Biochemist: How does an antibody grip a mostly helical surface where small alanines lie among charged glutamates and arginines? That is the problem posed by this bacterial antibiotic biosynthesis monooxygenase.

The target sequence is: MTIVAIFEAVAGREDELAAALAALVAPTRAEDGCLDYDLHRDLERPGRFLFYENWTTRAAWNAHMESPHLRRHRETSPPLVARAEILQMEPTEGPD

The starting antibody Fv is: VH: EVQLVQSGAEVKKPGASVKVSCKASGYTKRDPYAYWVRQAPGQGLEWIGEILIVSGITNFNEKFKSRATLTVDTSTSTAYLELSSLRSEDTAVYYCARGDFRQYWGQGTLVTVSS VL: DIQMTQSPSSLSASVGDRVTITCKASQNIKSWLAWFQQKPGKAPKGLIYSASKLQSGVPSRFSGSGSGTDFTLTISSLQPEDFATYYCQQDWSLPLTFGQGTKVEIK

In silico complex, binder last:
């Protein structure tokens, strides 16, 4: 199961958001069922960030959403986040 | 590797404040929190709170929230704990910790509160 | 607050023995449990995170198991340098809380 999570910082708070999102990486990679959890920054739109995630099951991703680090993030990071979007995806066949 | 060096022991009277420092070397951007824990003589470990280093966002044990202040000076890689309105039961070794899941600890700072 | 209870409070064992320490949480913490070692007069050191994962540089004789409320730290073959007090800590809910510790004495 693939997740793409996109975050856009409040103007002027880009570095604070970067640090807050980076704080999620190590604890998330330690979760059962986490295959990939990679943080990227958009080169063309400063303050936009992307997590690329792969999980063994939907249940594993659901558990992640209730993890201590995600609960902490939801309590402390809202003033930093202008927009957030989560895309729930599955692999498709390779190119034709 | 992260190494944490704390300030020296302090003796304080009740009602005073203390400020403990914790200087990190080898810090990376992937080590975003500084944690503070204390250990009273002959006792176990007690979590005081944590600070997200770049943003300054803090979480506290409610027991300390009204008296504790956590700050960071990123230019010197130094975290600070200030504890005010000290009481004799605040006598303890104060530790800072860093790293994923509090892997690395400072050597501790003994704070003695006596009349 | 989540209370963490360790058993036993202390134990004596010989070099080469298998040592087992347990930690019980007052509520389900899934696998959000860490173990620390503290030698006399020294700061704690991280051993195990996420219930079963070894911190870097920790000898393979240390292992952790369990989930939910019941957790175990095992030392497969006790060494003289393992004389210490061991603490569990939950990282599921704030405030972070520690067990009361287990003192391991080597005979």
């Amino acid at each position: 199961m693939t997740i793409v999570a996109i975050f856009e910082a409040v103007a002027g708070r880009e570095d604070e958001l970067a640090a807050a999102l980076a704080a999620l990486v190590a604890p998330t990679r330690a979760e059962d069922g986490c295959l990939d959890y990679d943080l990227h920054r958009d080169l063309e739109r400063p303050g936009r960030f992307l997590f690329y995630e792969n999980w063994t099951t939907r249940a594993a991703w659901n558990a992640h959403m209730e993890s201590p680090h995600l609960r902490r993030h939801r309590e402390t990071s809202p003033p930093l986040v202008a927009r957030a979007e989560i895309l729930q995806m599955e692999p498709t066949e390779g190119p034709d | 590797e992260v190494q944490l060096v704390q300030s020296g022991a302090e003796v304080k009277k009740p009602g005073a404040s203390v400020k403990v420092s914790c200087k990190a070397s080898g810090y990376t951007k992937r080590d975003p929190y500084a944690y503070w824990v204390r250990q009273a003589p002959g006792q176990g470990l007690e979590w005081i709170g944590e600070i997200l280093i770049v943003s300054g966002i803090t979480n506290f044990n409610e027991k300390f929230k009204s008296r504790a202040t956590l700050t960071v000076d990123t230019s010197t890689s130094t975290a600070y704990l200030e504890l005010s309105s000290l009481r004799s039961e605040d006598t303890a070794v104060y530790y800072c910790a860093r790293g994923d899941f509090r892997q690395y600890w400072g050597q501790g700072t003994l704070v003695t509160v006596s009349s | 607050d989540i209370q963490m209870t360790q058993s036993p409070s202390s134990l004596s064992a010989s070099v080469g023995d298998r040592v087992t320490i347990t930690c019980k949480a007052s509520q389900n913490i899934k696998s959000w449990l860490a173990w620390f070692q503290q030698k006399p007069g020294k700061a704690p050191k991280g051993l195990i995170y996420s219930a079963s994962k070894l911190q870097s540089g920790v000898p393979s004789r240390f292992s952790g198991s369990g989930s939910g409320t019941d957790f175990t730290l095992t030392i497969s073959s006790l060494q003289p340098e393992d004389f210490a007090t061991y603490y569990c800590q939950q990282d599921w809910s704030l405030p972070l809380t520690f067990g009361q510790g287990t003192k391991v004495e080597i005979k």

Structural biologist: All the structures and binding changes here are computed, and none is confirmed by measurement. HC and LC mark the antibody's heavy and light chains, and residues without a chain label are the target's. Numbering is sequential along each chain.

Biochemist: Would HC Tyr33 to Asp, with LC Trp92 to Phe, strengthen the grip?

Structural biologist: No, the predicted grip is far weaker. At the start, HC Tyr33 in CDR-H1 rests on Ala23, while LC Trp92 in CDR-L3 lies against Pro68 and Arg71. The candidate cannot be placed reliably, so lost aromatic packing is only a possible cause.

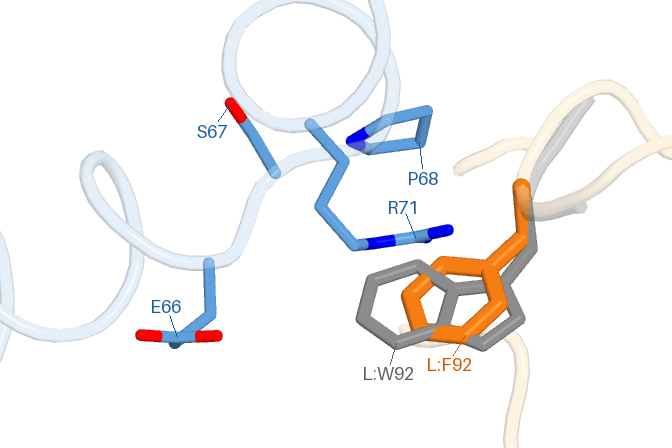
LC Trp92 to Phe is overlaid on the earlier pose near Pro68 and Arg71, with the old side chain gray, the new orange and target residues blue. These views use one predicted model apiece and draw its polar contacts as dashes; the description keeps to bonds found in a majority of the models.

Biochemist: Is the effect of HC Glu50 to Arg and HC Ile57 to Leu positive, negative or null?

Structural biologist: Strongly negative in the prediction, with no dependable pose. In CDR-H2, HC Glu50 forms a salt bridge with Arg72 and HC Ile57 touches Thr76. Reversing the charge plausibly turns attraction into repulsion.

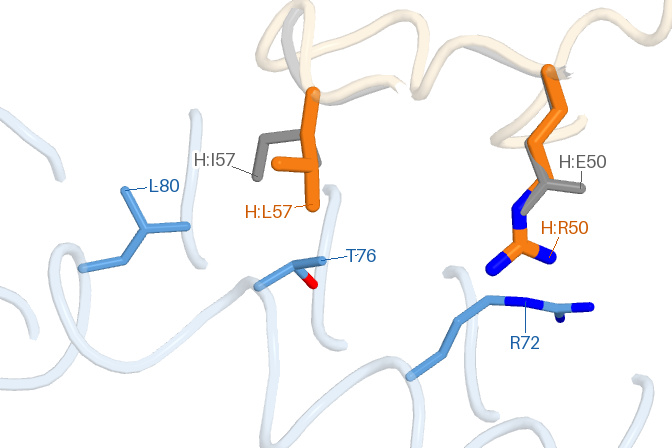
HC Glu50 to Arg and HC Ile57 to Leu are overlaid on the earlier pose near Arg72, Thr76 and Leu80.

Biochemist: After HC Asn59 to Leu and LC Ser50 to Val, does binding go down?

Structural biologist: No, predicted binding rises greatly, and this becomes the current lead. HC Asn59 only grazes Arg72 and Thr76, whereas leucine settles against both and Glu75, probably using their nonpolar carbons. LC position 50, in CDR-L2, skims Ala30 either way, though its contribution cannot be separated out.

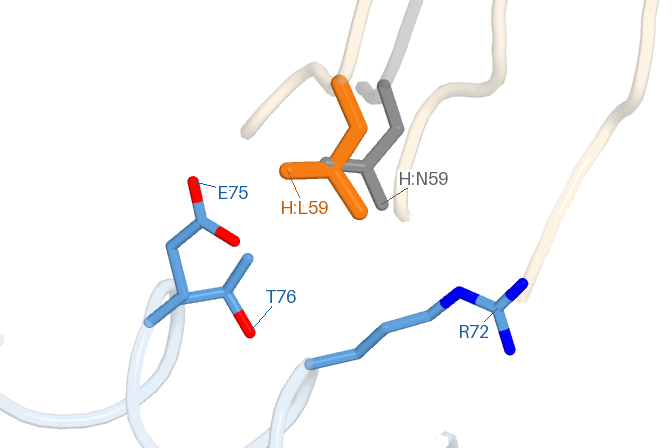
HC Asn59 to Leu is shown with Arg72, Glu75 and Thr76.

Biochemist: Would HC Ser55 to Lys and HC Asp100 to Phe tighten that lead's hold?

Structural biologist: No, the modelled hold is much weaker. HC Ser55 sits against Glu16, and HC Asp100 in CDR-H3 against Ala26. The larger replacements may not fit, but their placement is too uncertain to tell.

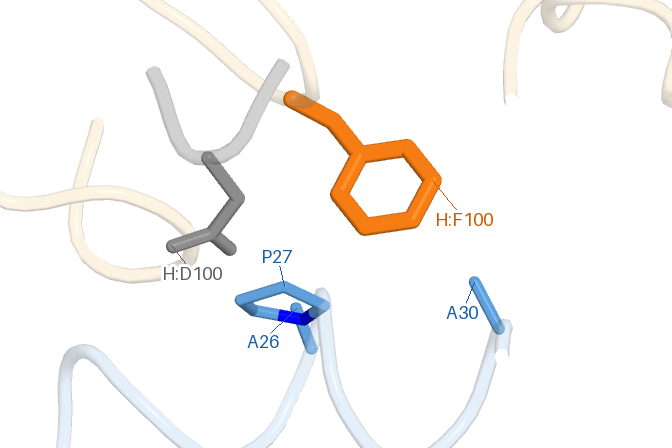
HC Asp100 to Phe is shown with Ala26, Pro27 and Ala30.

Biochemist: Which way does affinity move with HC Asp100 to Val and LC Tyr49 to Lys?

Structural biologist: Sharply down, as computed. The valine meets Pro27 instead of Ala26, and the framework lysine loses the tyrosine's faint touch on Ala30. These modest changes do not readily explain so large a drop.

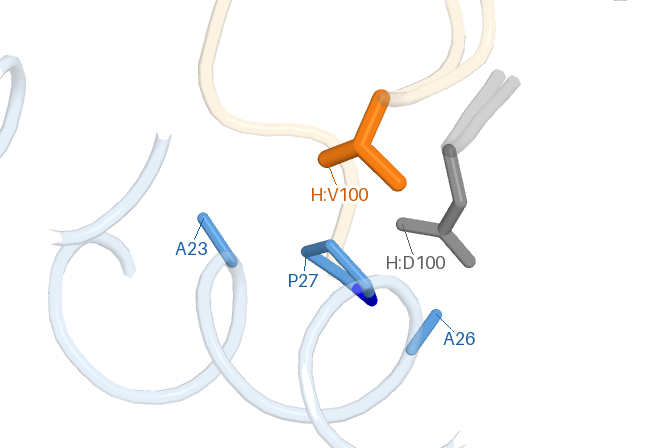
HC Asp100 to Val is shown with Ala23, Ala26 and Pro27.

Biochemist: Does binding fall after HC Pro32 to Trp and HC Tyr33 to Trp?

Structural biologist: No, it is predicted to rise, and both swaps join the current lead. HC Trp32 has no stable contact where proline touches Ala23, and HC Trp33, like the tyrosine, only brushes Ala23. The benefit may be indirect: Arg72 gains a backbone hydrogen bond with LC Asp91 and packing from LC Leu94, although its salt bridge to HC Glu50 goes.

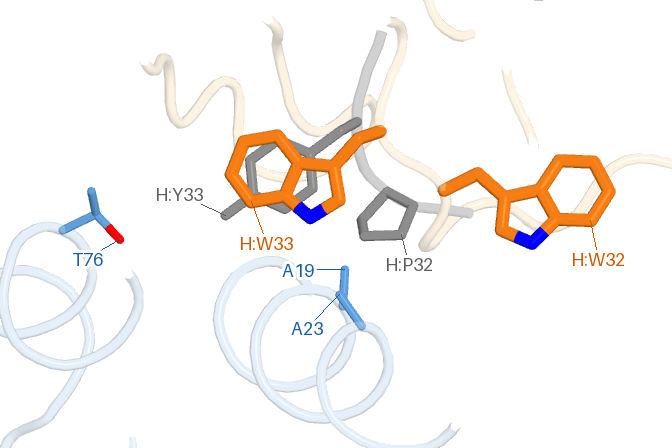
HC Pro32 to Trp and HC Tyr33 to Trp are shown with Ala19, Ala23 and Thr76.

Biochemist: Would HC Leu52 to Phe and LC Asp91 to Gln strengthen binding?

Structural biologist: No, predicted binding stays roughly level, so the current lead stands. Phenylalanine keeps leucine's contact with Ala20 and adds Ala19. Glutamine gives up aspartate's salt bridge and backbone hydrogen bond to Arg72, while HC Glu50 regains its bridge. Gains and losses may cancel.

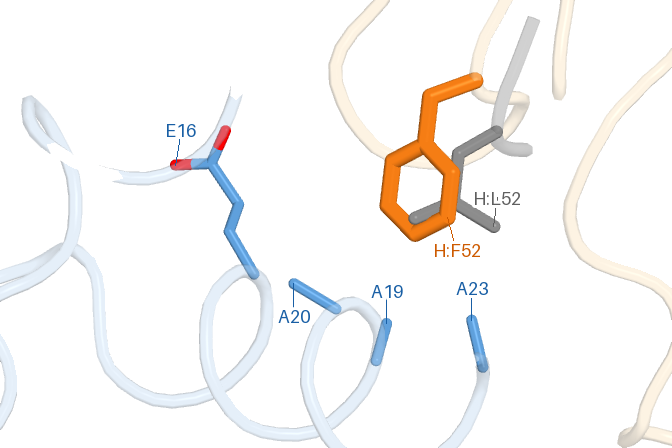
HC Leu52 to Phe is shown with Glu16, Ala19, Ala20 and Ala23.

Biochemist: Are LC Tyr49 to Arg and LC Ser93 to Thr positive, negative or null together?

Structural biologist: Negative, by prediction. LC position 49 still skims Ala30, and the threonine brushes Arg71 as well as Arg72. LC Lys53 even gains a hydrogen bond to the Ala30 backbone, so the contacts leave the loss unexplained.

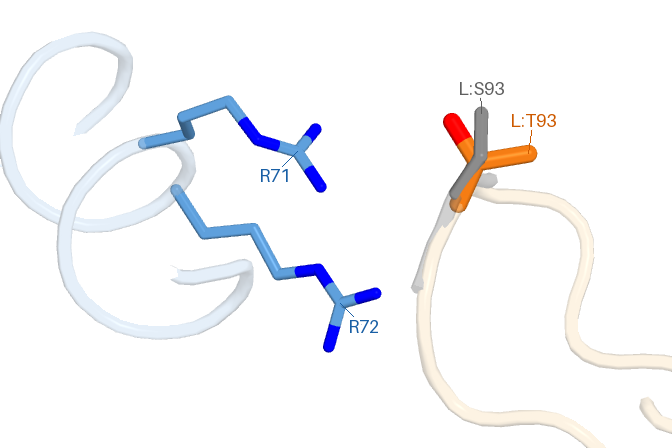
LC Ser93 to Thr is shown with Arg71 and Arg72.

Biochemist: After HC Trp33 to Phe and LC Trp92 to Ile, does binding drop?

Structural biologist: Yes, computed binding drops steeply. Isoleucine keeps the backbone hydrogen bond to Arg71 but loses tryptophan's packing on Pro68. The phenylalanine reaches Arg72 and Thr76, yet HC Leu52 leaves Ala20. Aromatic faces suit proline rings, so uncovering Pro68 may be part of the cost.

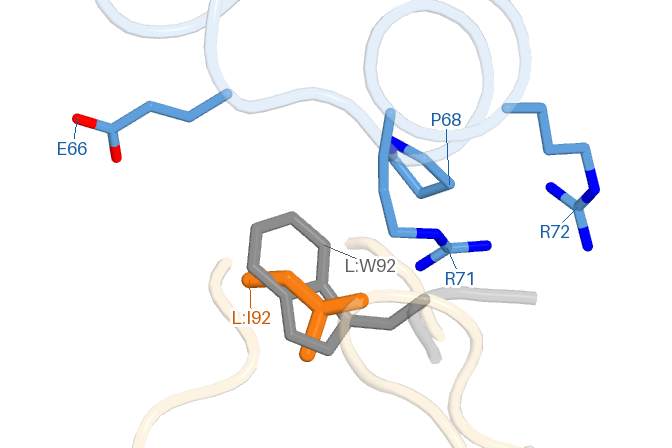
LC Trp92 to Ile is shown with Pro68, Arg71 and Arg72.

Biochemist: Would LC Trp92 to Asn and LC Leu94 to Met improve the grip?

Structural biologist: No, the expected grip is far weaker. Again the Arg71 hydrogen bond survives while the Pro68 contact goes, which suggests the ring matters. Methionine also trades leucine's packing on Arg72 for glancing contact with Arg71 and Glu75.

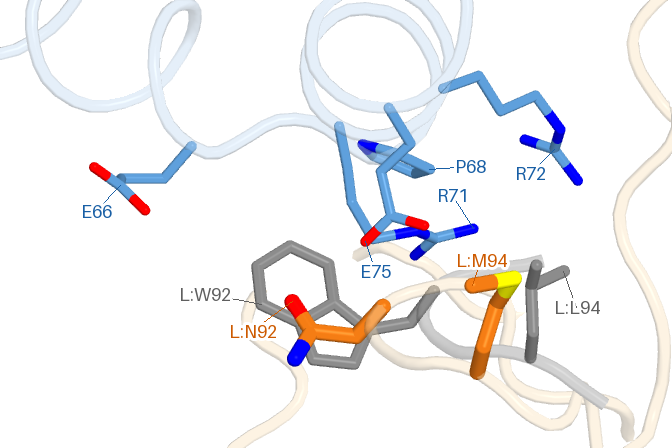
LC Trp92 to Asn and LC Leu94 to Met are shown with Pro68, Arg71, Arg72 and Glu75.

Biochemist: What is the effect of LC Lys30 to Val with LC Leu94 to Tyr?

Structural biologist: Strongly negative in the model. LC position 30, in CDR-L1, has no lasting contact either way. Tyrosine lies on Arg71 rather than Arg72, the antibody shifts, and HC Phe101 loses Ala26 and Pro27. The ring may be too bulky for leucine's place.

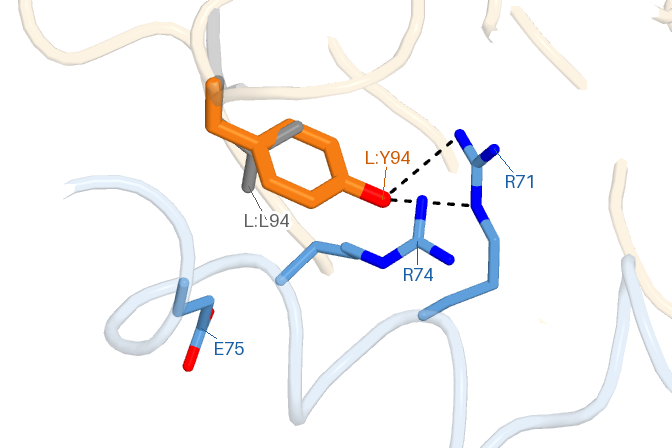
LC Leu94 to Tyr is shown with Arg71, Arg74 and Glu75, the old binder overlaid on the new pose.

Biochemist: Does binding go down with HC Asp31 to His and HC Leu52 to Ala?

Structural biologist: Yes, predicted binding falls a long way. Histidine adds Ala23 to aspartate's contact with Ala22, but the new alanine seems too short to reach Ala20 as leucine does. LC Leu94 also comes off Arg72.

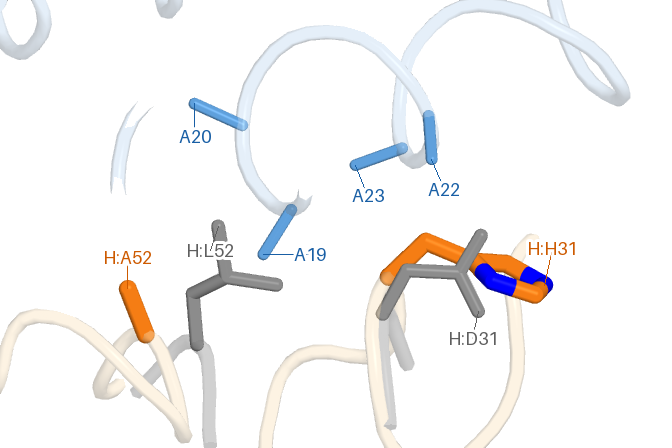
HC Asp31 to His and HC Leu52 to Ala are shown with Ala19, Ala20, Ala22 and Ala23.

Biochemist: Would LC Leu94 to Thr and LC Leu96 to Phe strengthen the hold?

Structural biologist: No, the modelled hold weakens. Threonine loses leucine's contact with Arg72, and phenylalanine, like its predecessor, only grazes it. LC Asp91 loses its bonds to Arg72 too, suggesting a looser fit around that arginine.

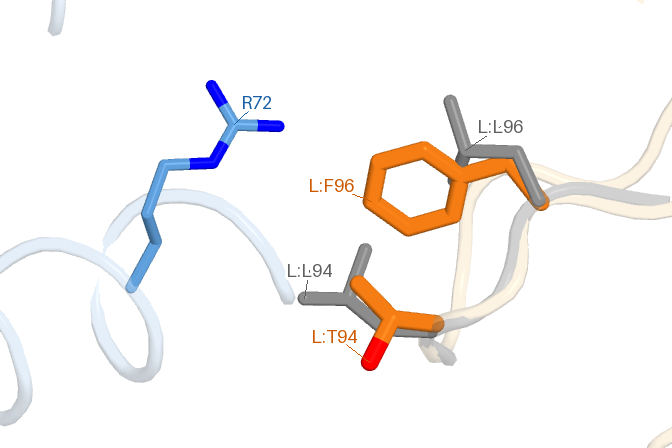
LC Leu94 to Thr and LC Leu96 to Phe are shown with Arg72.

Biochemist: Is HC Ser55 to Ala, with LC Asp91 to Gln, positive, negative or null?

Structural biologist: Positive in the prediction, making this candidate the current lead. Alanine keeps serine's contact with Glu16. Glutamine gives up the Arg72 salt bridge but this time retains the backbone hydrogen bond. LC Trp92 gains its own backbone bond to Arg72, and HC Arg102 no longer sits near that like charge. Together these may outweigh the lost bridge.

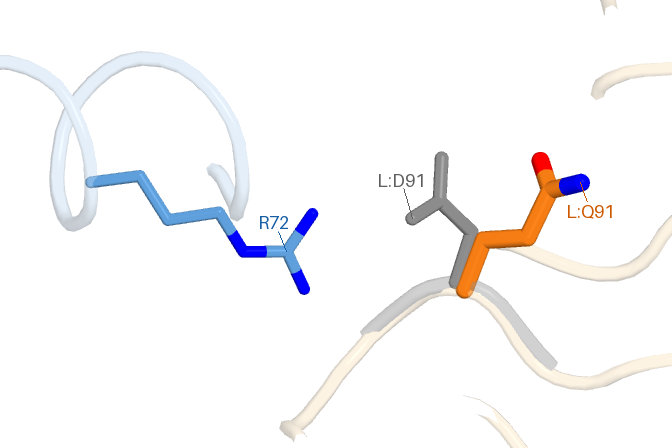
LC Asp91 to Gln is shown with Arg72.

Biochemist: After HC Trp32 to Pro and LC Val50 to Ser, does binding decline?

Structural biologist: Yes, computed binding declines greatly with these starting residues restored. In the current lead, HC Trp32 now spreads across Ala19, Ala22 and Ala23, while proline reaches only Ala23. Serine loses valine's light touch on Ala30. Reduced nonpolar coverage is a likely cause.

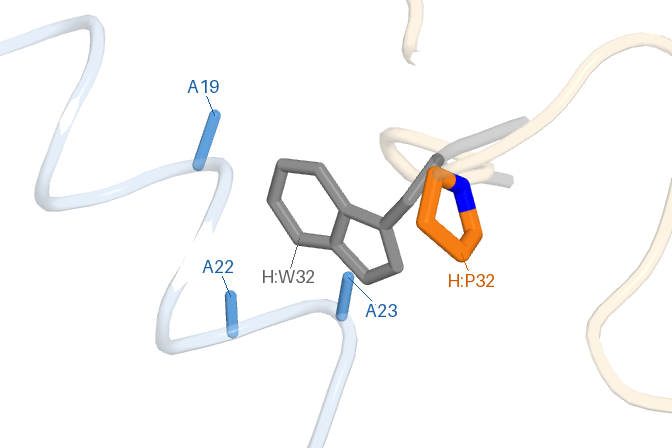
HC Trp32 to Pro is shown with Ala19, Ala22 and Ala23.

Biochemist: Would HC Ala55 to Ser and HC Ile57 to Val tighten the grip?

Structural biologist: No, the predicted grip loosens. The positions keep their respective contacts with Glu16 and Thr76. However, HC Arg102 is again near Arg72, and LC Trp92 loses its backbone bond to that residue, so the cost may be indirect.

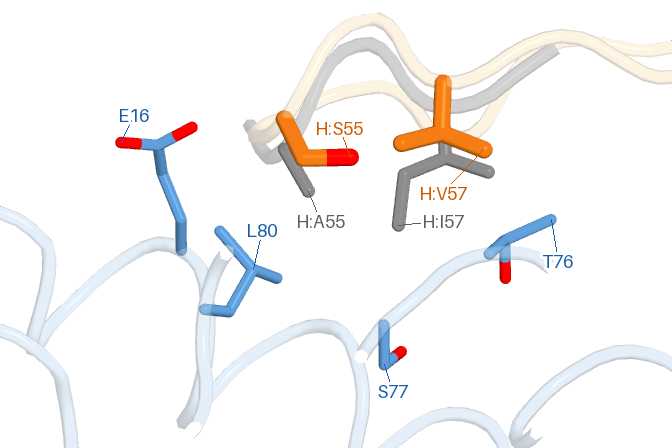
HC Ala55 to Ser and HC Ile57 to Val are shown with Glu16, Thr76, Ser77 and Leu80.

Biochemist: How does affinity respond to LC Val50 to Ile and LC Leu96 to Phe?

Structural biologist: Negatively, as modelled. Both swaps turn glancing contacts into packing, on Ala30 and Arg72 respectively, and LC Lys53 gains a salt bridge to the target's Asp32. But Arg72 loses its backbone bonds with LC Gln91 and LC Trp92, and its contact with LC Leu94. The phenylalanine may disturb that arrangement.

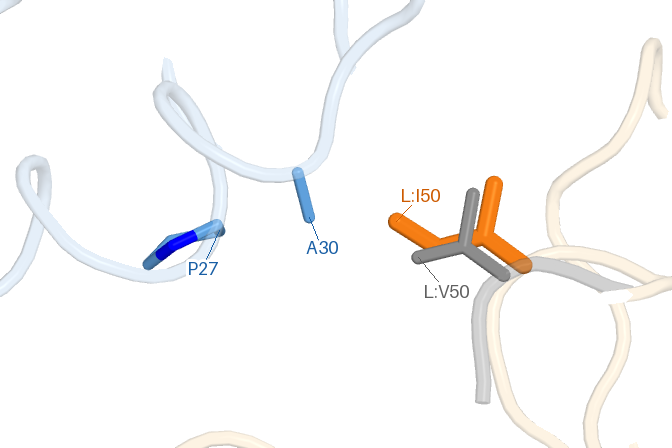
LC Val50 to Ile is shown with Pro27 and Ala30.

Biochemist: Which design is best overall?

Structural biologist: The one carrying HC Pro32 to Trp, HC Tyr33 to Trp, HC Ser55 to Ala, HC Asn59 to Leu, LC Ser50 to Val and LC Asp91 to Gln. It is predicted to bind far better than the start, with a confidently modelled interface.

Its sequence is: VH: EVQLVQSGAEVKKPGASVKVSCKASGYTKRDWWAYWVRQAPGQGLEWIGEILIVAGITLFNEKFKSRATLTVDTSTSTAYLELSSLRSEDTAVYYCARGDFRQYWGQGTLVTVSS VL: DIQMTQSPSSLSASVGDRVTITCKASQNIKSWLAWFQQKPGKAPKGLIYVASKLQSGVPSRFSGSGSGTDFTLTISSLQPEDFATYYCQQQWSLPLTFGQGTKVEIK

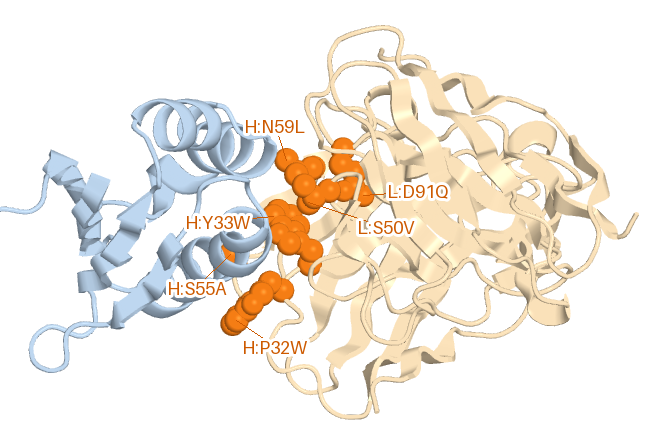
The whole final complex shows the target pale blue, the binder pale orange and side chains that differ from the start as orange spheres.

Biochemist: So what does this target want from a binder?

Structural biologist: The predictions favor nonpolar cover for its alanine-rich helix: HC Trp32 over Ala19, Ala22 and Ala23, HC Val54 on Ala19, HC Leu52 on Ala20, and HC Phe101 over Ala26, Pro27 and Ala30. Elsewhere they favor a broad aromatic, LC Trp92, on Pro68, with LC Trp32 also alongside it. Aliphatic side chains suit Thr76 and Arg72, with HC Ile57 on the former and HC Leu59 and LC Leu94 on the latter. Backbone hydrogen bonds from LC Gln91 and LC Trp92 also hold Arg72, and a salt bridge there appears dispensable.

Because the swaps come in pairs, individual blame is tentative. Still, the predictions argue against removing the ring of LC Trp92, replacing LC Leu94 or HC Asp100, shrinking HC Trp32 or HC Leu52, enlarging LC Leu96 to phenylalanine, or putting positive charge near Arg72 or at LC position 49. Extra packing appears to be a poor trade when it costs the hold on Arg72.